Reshaping an antibody against a helical face of an ArnR1-like protein

The target is an ArnR1-like winged helix-turn-helix domain-containing protein from Candidatus Bathyarchaeota archaeon: MKRSRLEICIDILQTVNKGYHKPTRIMYKSNLSWIPLCETLNFLIGQGALEVKKIGKKKKYYITEKGKEILEYYEQLKRILMEKTEFPRV

The starting binder is an antibody Fv: VH: EVQLVESGGGLVQPGGSLRLSCAASGFTFSDHYMNWVRQAPGKGLEWVANITKAGYFTYYVDSVRGRFTISRDNAKNSLYLQMNSLRAEDTAVYYCARQAIFPDHPHSKAMDYWGQGTLVTVSS VL: DIQMTQSPSTLSASVGDRVTITCRASQSVSDYLAWYQQKPRKAPKLLIYKASSLYSGVPSRFSGSGSGTEFTLTISSLQPDDFATYYCQQDFSLTFTFGGGTKVEIK

In silico complex, binder last:
């Protein structure tokens, strides 16, 4: 099943927000291969939704305040779309 | 105690501009979404705009979209409303209102604290 | 835009009366509805959030009910402090809408 580019971005942001900071962990949790992962991480950094920190010899990825607000907005849209409508409009 | 104090209202001609400010104190300003709500003289309440905690997302009532800009400066505990291309129908008292945090209903966006309001009059 | 219609626009009542105010939404807002009280020349105060949850410090004579498109605010025994204008507000959408208000006057 193919995810949209937006869905992939949201999945990565959610994964990082849950505390997965290593790129190999993010790859596994987001169900991506390496090249699409790196492309999406770079895109999210460029948008200011993620930041990268070098801790020792390794890169770790962290969600920014902008990234958190993107997730909050996405969750609001999902809630509005998925809320049960009481009955036909009267 | 929570305080919100609006300022910047006044008399302006149609087509003019005003910038409203709201000074917040007594709470962690950056934890709250913030709103502007207006009330024309003798009329009901109309929500105008909302801004997220860090300000990356803003929402407007259709009648002001493209003319008004909500913004915030969390370092100064301040909320702003830049109003351009003002019209007679924009005449109102403008309230600054804090979106509450409800642990039992975290998706509720009700406004628990309001300022005293500042009057904007758009008249020739 | 979700339109909110309040009724009645004005009601006259005596101290001790049970007062019911109705708010109707043009489409379902689930239970994302708040009620506010406003006295002349004052800012509104929050009474009820999430249709039926009483805000801190609000007297227990106030209660809210409803979901979907029909909502009520009830004052079980009207007190002198309760003569005011009441507004409903949907907070379901990304943009919010108030009802037109209900003025509760002394009879």
């Amino acid at each position: 099943m193919k995810r949209s580019r937006l869905e992939i971005c949201i999945d990565i942001l959610q994964t990082v927000n849950k505390g997965y900071h290593k790129p190999t962990r993010i790859m596994y949790k987001s169900n991506l291969s390496w090249i699409p992962l790196c492309e999406t991480l770079n895109f999210l950094i460029g948008q200011g939704a993620l930041e990268v920190k070098k801790i020792g010899k390794k890169k770790k990825y962290y969600i920014t305040e902008k990234g958190k607000e993107i997730l909050e907005y996405y969750e609001q849209l999902k809630r509005i779309l998925m809320e049960k409508t009481e009955f036909p409009r009267v | 105690e929570v305080q919100l104090v609006e300022s910047g209202g006044g008399l302006v001609q149609p087509g003019g501009s005003l910038r409203l400010s709201c000074a917040a104190s007594g709470f962690t300003f950056s934890d709250h979404y913030m709103n502007w709500v207006r009330q024309a003289p003798g009329k009901g309440l109309e929500w105008v705009a909302n801004i997220t905690k860090a300000g990356y997302f803003t929402y407007y009532v259709d009648s002001v979209r493209g003319r008004f800009t909500i913004s915030r400066d969390n370092a100064k505990n301040s909320l702003y409303l830049q109003m351009n291309s003002l019209r007679a129908e924009d005449t109102a008292v403008y309230y600054c209102a804090r979106q509450a945090i409800f642990p039992d209903h975290p998706h509720s966006k009700a406004m628990d604290y309001w300022g005293q309001g500042t009057l904007v009059t758009v008249s020739s | 835009d979700i339109q909110m219609t309040q009724s009645p626009s004005t009601l006259s009542a005596s101290v001790g009366d049970r007062v019911t105010i109705t708010c109707r939404a043009s489409q379902s807002v689930s239970d994302y509805l708040a009620w506010y009280q406003q006295k002349p020349r004052k800012a509104p105060k929050l009474l009820i959030y999430k249709a039926s949850s009483l805000y801190s410090g609000v007297p227990s004579r106030f209660s809210g009910s409803g979901s979907g498109t029909e909502f009520t605010l009830t004052i079980s025994s009207l007190q002198p402090d309760d003569f005011a204008t009441y507004y409903c507000q949907q907070d379901f959408s990304l943009t919010f809408t108030f009802g037109g208000g209900t003025k509760v006057e002394i009879k």

The site runs along a target helix from E65 to I80 and into a loop at E83 and K84. Acidic E65, E69 and E72 mark one end, I70, Y73, L77 and I80 form a hydrophobic strip, and Q76 and R79 lie alongside it. Binder residues carry a VH or VL prefix here, target residues have none, and numbering is sequential along each chain.

At the start, CDR-H2 gathers around E69, CDR-H1 reaches E72, and CDR-H3 meets Q76 and R79. The VL loops cover the stretch from Y73 to E83. Each mutant is built on the working design, meaning the best so far. All structures and outcomes are computed predictions, and no binding has been measured.

Mutant 1. The variant assessed here combines VL Y32W and VL F92D, and its predicted binding is weaker than that of the starting design. Originally, VL Y32 rests against R79, while VL F92 touches I80 and E83 and hydrogen-bonds to R79 through its backbone. The mutant cannot be placed reliably on the target. An aspartate may be ill suited to hydrophobic I80 and acidic E83, but the effects of the two mutations cannot be separated.

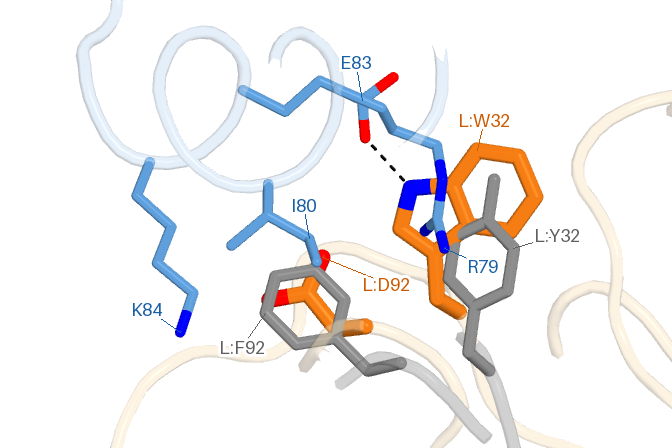
VL F92D and VL Y32W near R79, I80, E83 and K84, with old side chains in gray, new ones in orange and target residues in blue. Dashes in these pictures mark polar contacts in a single prediction; some don't hold up in repeat predictions, and the text doesn't count them.

Mutant 2. The VH Y56R mutation badly hurts predicted binding. This CDR-H2 tyrosine lies across E65, K66 and E69, with a backbone hydrogen bond to E69. Arginine might seem a natural partner for the glutamates, yet it yields no dependable binding geometry. The spot probably favors a flat ring, and K66 may repel the added charge.

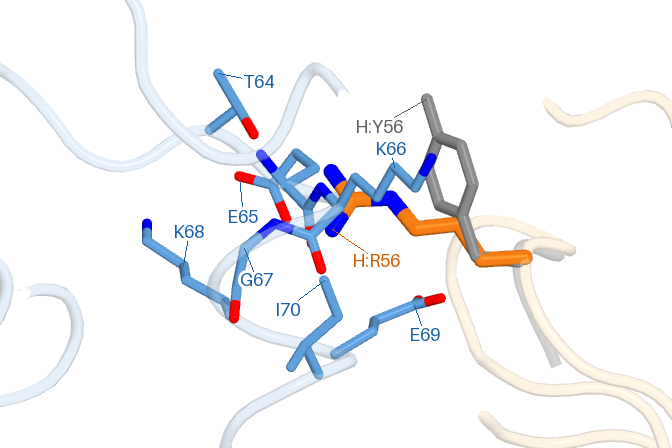
VH Y56R, overlaid on the earlier design's pose, beside E65, K66, E69 and their neighbors.

Mutant 3. As a result of VL L94F, a great deal of predicted affinity is gained. The leucine in CDR-L3 contacts Y73, Q76 and I80, and phenylalanine keeps these while also reaching L77. The larger ring appears to cover the hydrophobic strip more completely. This mutant becomes the working design.

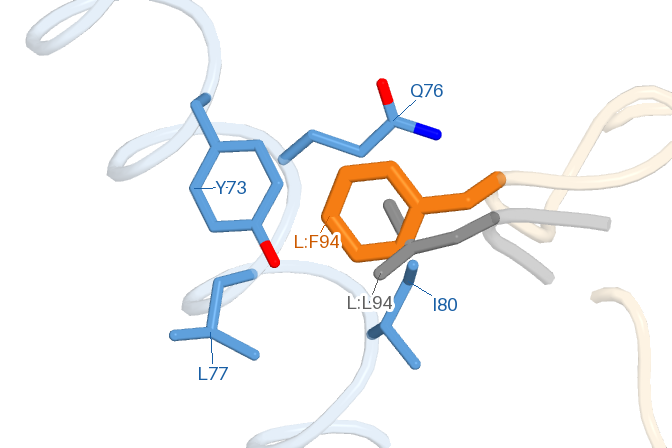
VL L94F among Y73, Q76, L77 and I80.

Mutant 4. Judged against the working design, VL F94Q confers greatly diminished binding in the model. The ring that spans Y73, Q76, L77 and I80 gives way to a flexible amide, and the antibody's position becomes uncertain. Burying a polar group on this mostly greasy surface is likely to be costly. VL F94 stays.

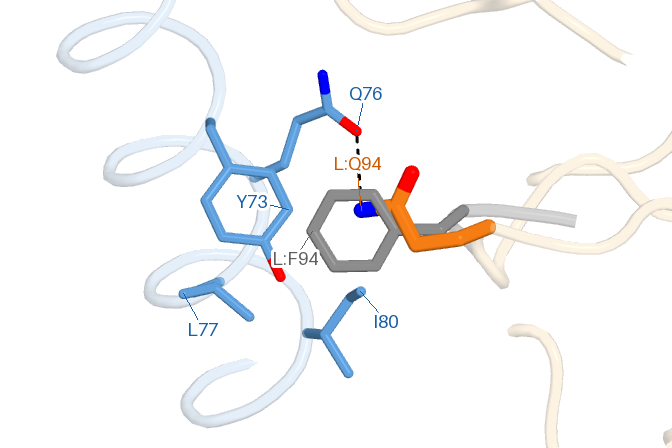
VL F94Q with Y73, Q76, L77 and I80.

Mutant 5. A change is made in CDR-H2: VH T52K. The predicted outcome is a steep decline in binding. Threonine sits against E69 and hydrogen-bonds to it, whereas the lysine mutant has no trustworthy placement. Lysine complements the glutamate's charge, but it is probably too long for a position where a short side chain already reaches its partner.

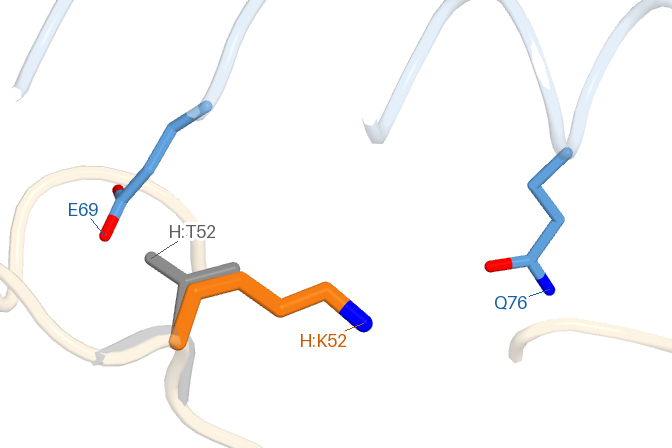
VH T52K, overlaid on the earlier design's pose, with E69 and Q76.

Mutant 6. Here the variant is VH G55S, and its computed binding is on par with the working design's. Glycine and serine both only graze E69 from this CDR-H2 position. The loop seems to have room for a small side chain without offering it anything useful to do. The glycine is retained.

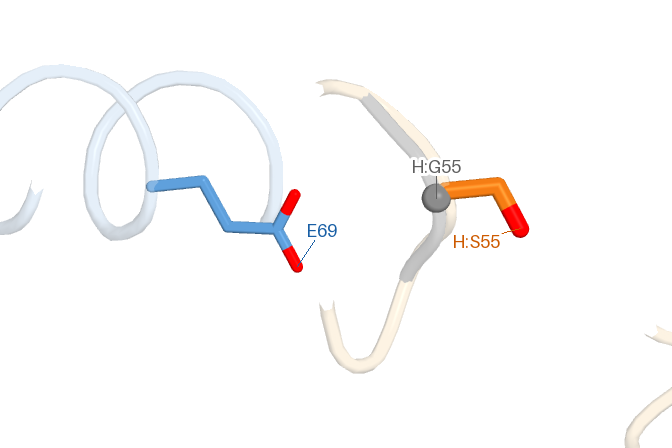
VH G55S next to E69.

Mutant 7. The VH K53F mutation sharply reduces modelled binding. The CDR-H2 lysine forms a salt bridge with E72, and its backbone hydrogen-bonds to E69. With phenylalanine, no clear bound arrangement emerges. A plausible reading is that a bulky, uncharged ring is a poor replacement for a positive charge among the target's glutamates.

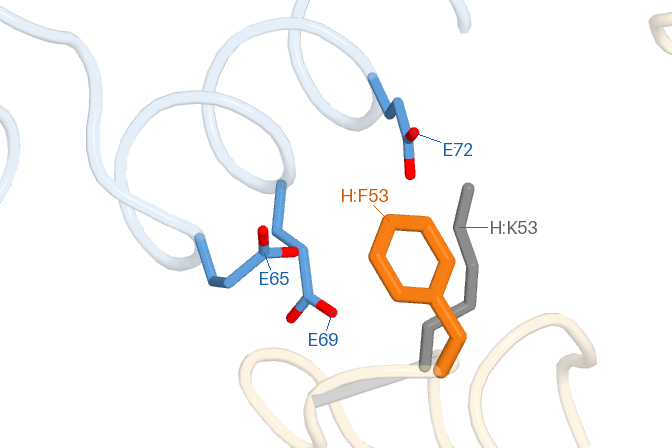
VH K53F, overlaid on the earlier design's pose, near E65, E69 and E72.

Mutant 8. With VH A54V, predicted affinity is lost. Valine preserves this CDR-H2 residue's backbone hydrogen bond to E69 and adds packing against E65. In CDR-H3, VH H107 gains a hydrogen bond to E72 and contact with E75, while VH K109 gains a salt bridge to E72. These contacts do not explain the decline, a reminder that a busier interface need not be a better one.

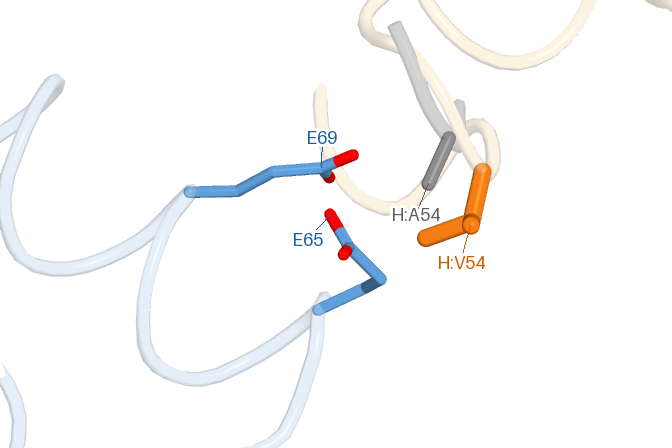
VH A54V beside E65 and E69.

Mutant 9. Compared with the working design, VL S93F confers improved predicted binding. The CDR-L3 serine makes a backbone hydrogen bond to Q76, and phenylalanine trades it for packing against I80. Covering more of that hydrophobic side chain, which VL F92 and VL F94 also touch, seems to be worth the exchange. VL S93F joins VL L94F in the working design.

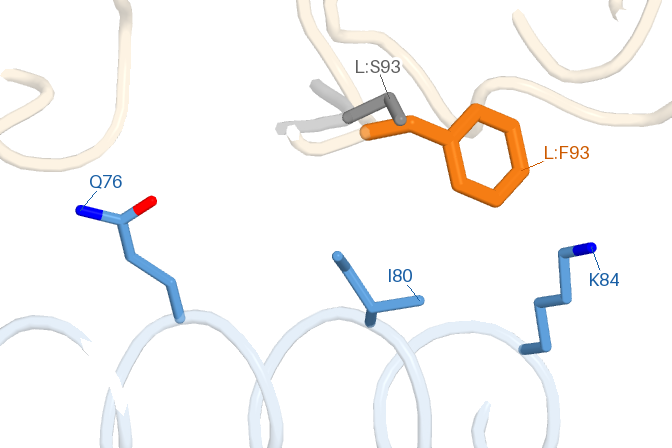
VL S93F with Q76, I80 and K84.

Mutant 10. CDR-H1 receives the mutation VH D31N. The outcome for computed binding is essentially no change. Neither residue makes a consistent contact with the target, so the position may be too remote for removing a negative charge to matter. The aspartate stays.

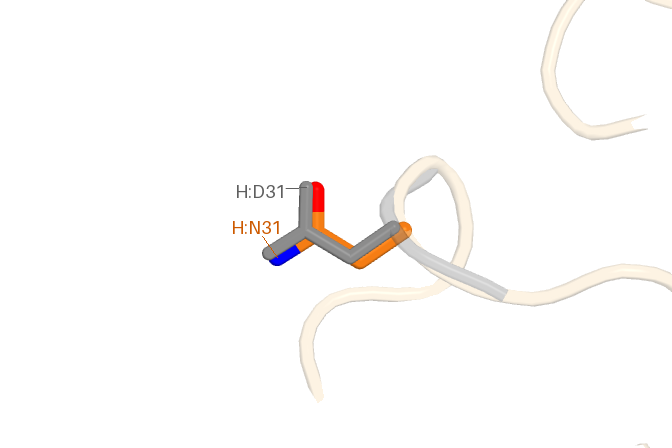
VH D31N, with no target residue close enough to be drawn.

Mutant 11. VH Y56R is assessed again, now alongside VL F93 and VL F94, and its predicted binding is far weaker than the working design's. The tyrosine still lies over E65, K66 and E69, and replacing it again leaves the complex poorly defined. Better packing in CDR-L3 apparently cannot make up for this change at the other end of the site.

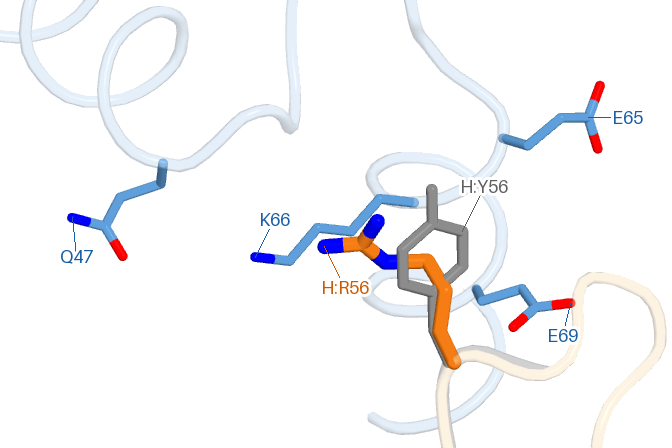
VH Y56R, overlaid on the earlier design's pose, with Q47, E65, K66 and E69.

Mutant 12. Pairing VH F57Y with VL S30N hurts predicted binding. In CDR-H2, the tyrosine keeps E69 and Y73 but loses I70. In CDR-L1, the asparagine retains serine's hydrogen bond to E83 and adds packing there. Elsewhere, VL Y32 leaves R79, the VL F92 backbone bond moves from R79 to Q76, and VH H107 gains a hydrogen bond to R79. Losing I70 may contribute, though neither mutation is tested alone.

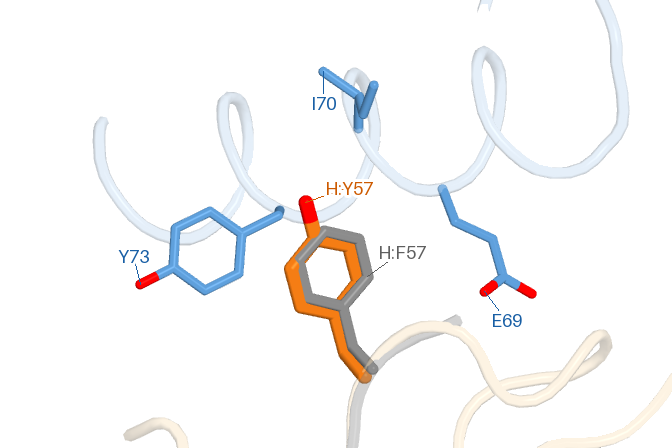
VH F57Y against E69, I70 and Y73.

Mutant 13. As a result of VL F94I, much of the predicted affinity is lost. Isoleucine holds on to Y73 but no longer reaches Q76, L77 or I80, and VL F92 loses its backbone bond to R79. Hydrophobicity alone seems insufficient here. With leucine and glutamine also trailing phenylalanine, the likely requirement is a nonpolar side chain with a ring's breadth and reach.

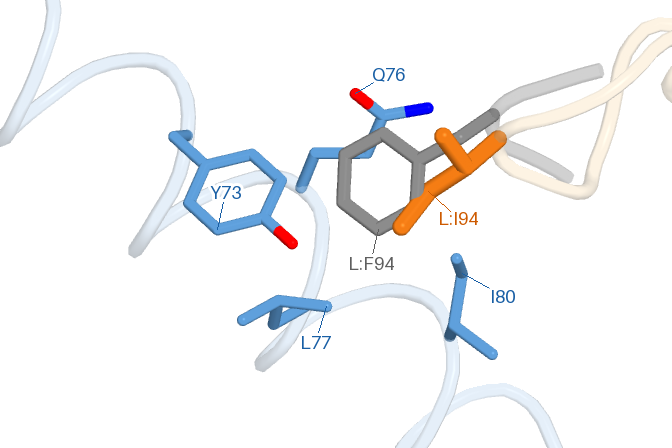
VL F94I among Y73, Q76, L77 and I80.

Mutant 14. Judged against the working design, VH Y33K and VL Y32Q together confer improved binding in the model. In CDR-H1, the tyrosine's hydrogen bond to E72 becomes a lysine salt bridge, while VH K53 gives up its own bridge to E72. In CDR-L1, glutamine hydrogen-bonds to R79, replacing a ring that touches R79 and E83 and bonds to the latter. VL S28 now touches and hydrogen-bonds to E83, and the VL F92 backbone switches from R79 to Q76. This polar network may suit the charged residues better, but the credit belongs to the pair, and both are carried forward.

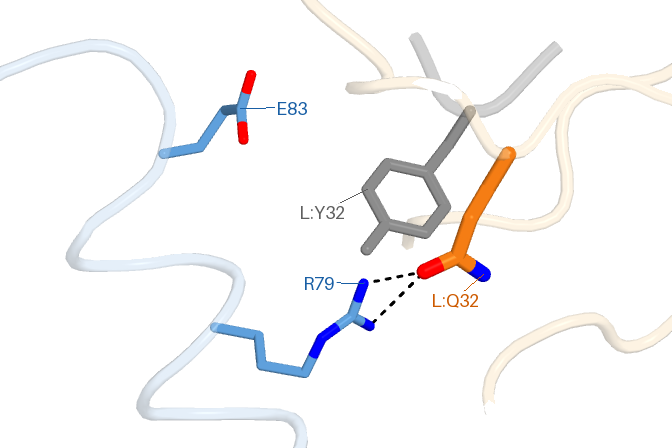
VL Y32Q near R79 and E83.

Mutant 15. A change is made in CDR-L3: VL F93L. The expected outcome is a decline in binding. Leucine still touches I80, but neighboring VL F92 loses its packing against R79. The phenylalanine may therefore help position the loop as well as cover I80, and it is kept.

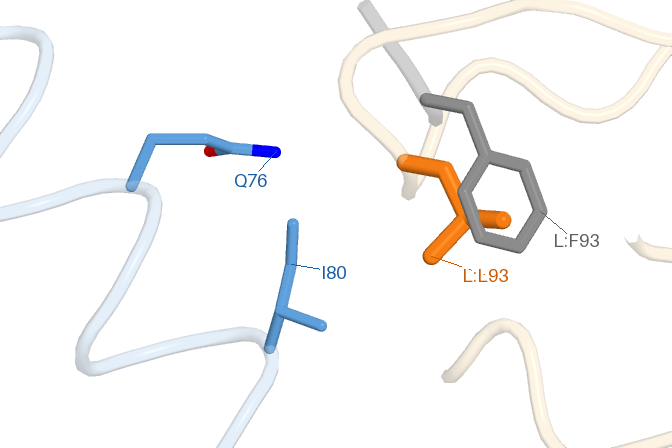
VL F93L beside Q76 and I80.

Mutant 16. The variant in question is VH H107W, and its predicted binding is about level with the working design's. The CDR-H3 histidine leans on R79, while tryptophan spreads over E75 and Q76 too. Extra contact with these polar side chains may bring too little to offset displacing their water. The histidine remains.

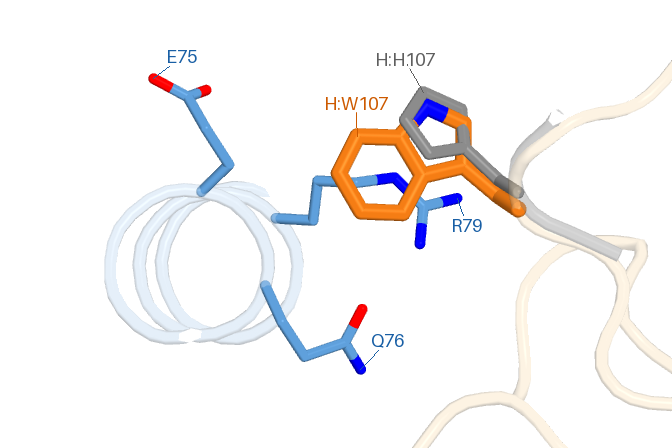
VH H107W with E75, Q76 and R79.

Mutant 17. Combining VL F92P and VL F93W severely hurts modelled binding. In the working design, VL F92 contacts R79, I80 and E83 and bonds to Q76 through its backbone, while VL F93 covers I80. The mutant has no convincing fit to the target. Proline could distort the CDR-L3 backbone, tryptophan could be too bulky, or both.

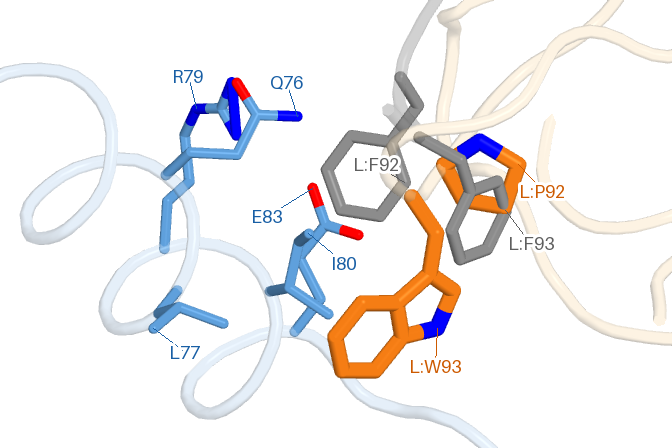
VL F92P and VL F93W near Q76, L77, R79, I80 and E83.

Mutant 18. With VH F57L, computed affinity drops. Phenylalanine reaches from CDR-H2 to E69, I70 and Y73, whereas leucine misses I70. The tyrosine in mutant 12 loses the same contact, suggesting that phenylalanine's combination of length and a nonpolar tip suits this spot. The mutation is not kept.

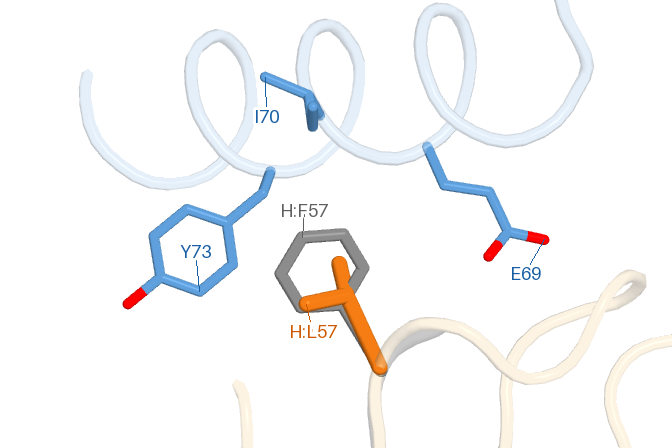
VH F57L against E69, I70 and Y73.

The best design overall is mutant 14, which carries VH Y33K, VL Y32Q, VL S93F and VL L94F. Its interface is modelled with confidence, and its predicted binding is far better than the starting design's.

Its sequence is: VH: EVQLVESGGGLVQPGGSLRLSCAASGFTFSDHKMNWVRQAPGKGLEWVANITKAGYFTYYVDSVRGRFTISRDNAKNSLYLQMNSLRAEDTAVYYCARQAIFPDHPHSKAMDYWGQGTLVTVSS VL: DIQMTQSPSTLSASVGDRVTITCRASQSVSDQLAWYQQKPRKAPKLLIYKASSLYSGVPSRFSGSGSGTEFTLTISSLQPDDFATYYCQQDFFFTFTFGGGTKVEIK

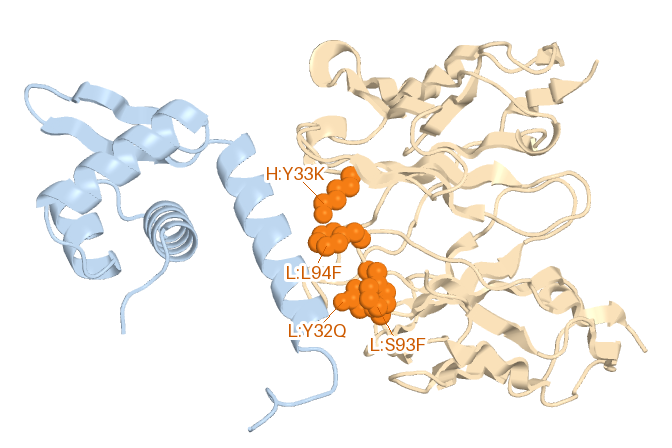
The final complex, with the target in pale blue, the binder in pale orange and side chains that differ from the start as orange spheres.

So what does this target want from a binder? The predictions favor aromatic cover along its hydrophobic strip. VL F94, spanning Y73, Q76, L77 and I80, brings the largest gain. VL F93 adds to the packing around I80 beside VL F92, and VH F57 covers I70 and Y73 at the other end.

Around E69, the predictions favor the original CDR-H2: a short hydrogen-bonding side chain at VH T52, a lysine at VH K53, a small residue at VH A54 and a ring at VH Y56. On the charged flanks, they favor a positive VH K33 facing E72 together with a neutral, polar VL Q32 facing R79, a benefit seen only as a pair.

The changes to avoid are swapping the interface phenylalanines for aliphatic or polar residues, and placing long positive side chains at VH T52 or VH Y56 simply because glutamates are nearby. Added bulk does not help by itself either, as VH A54V and VH H107W show. In these predictions, a larger side chain pays off where it meets the hydrophobic surface around L77 and I80.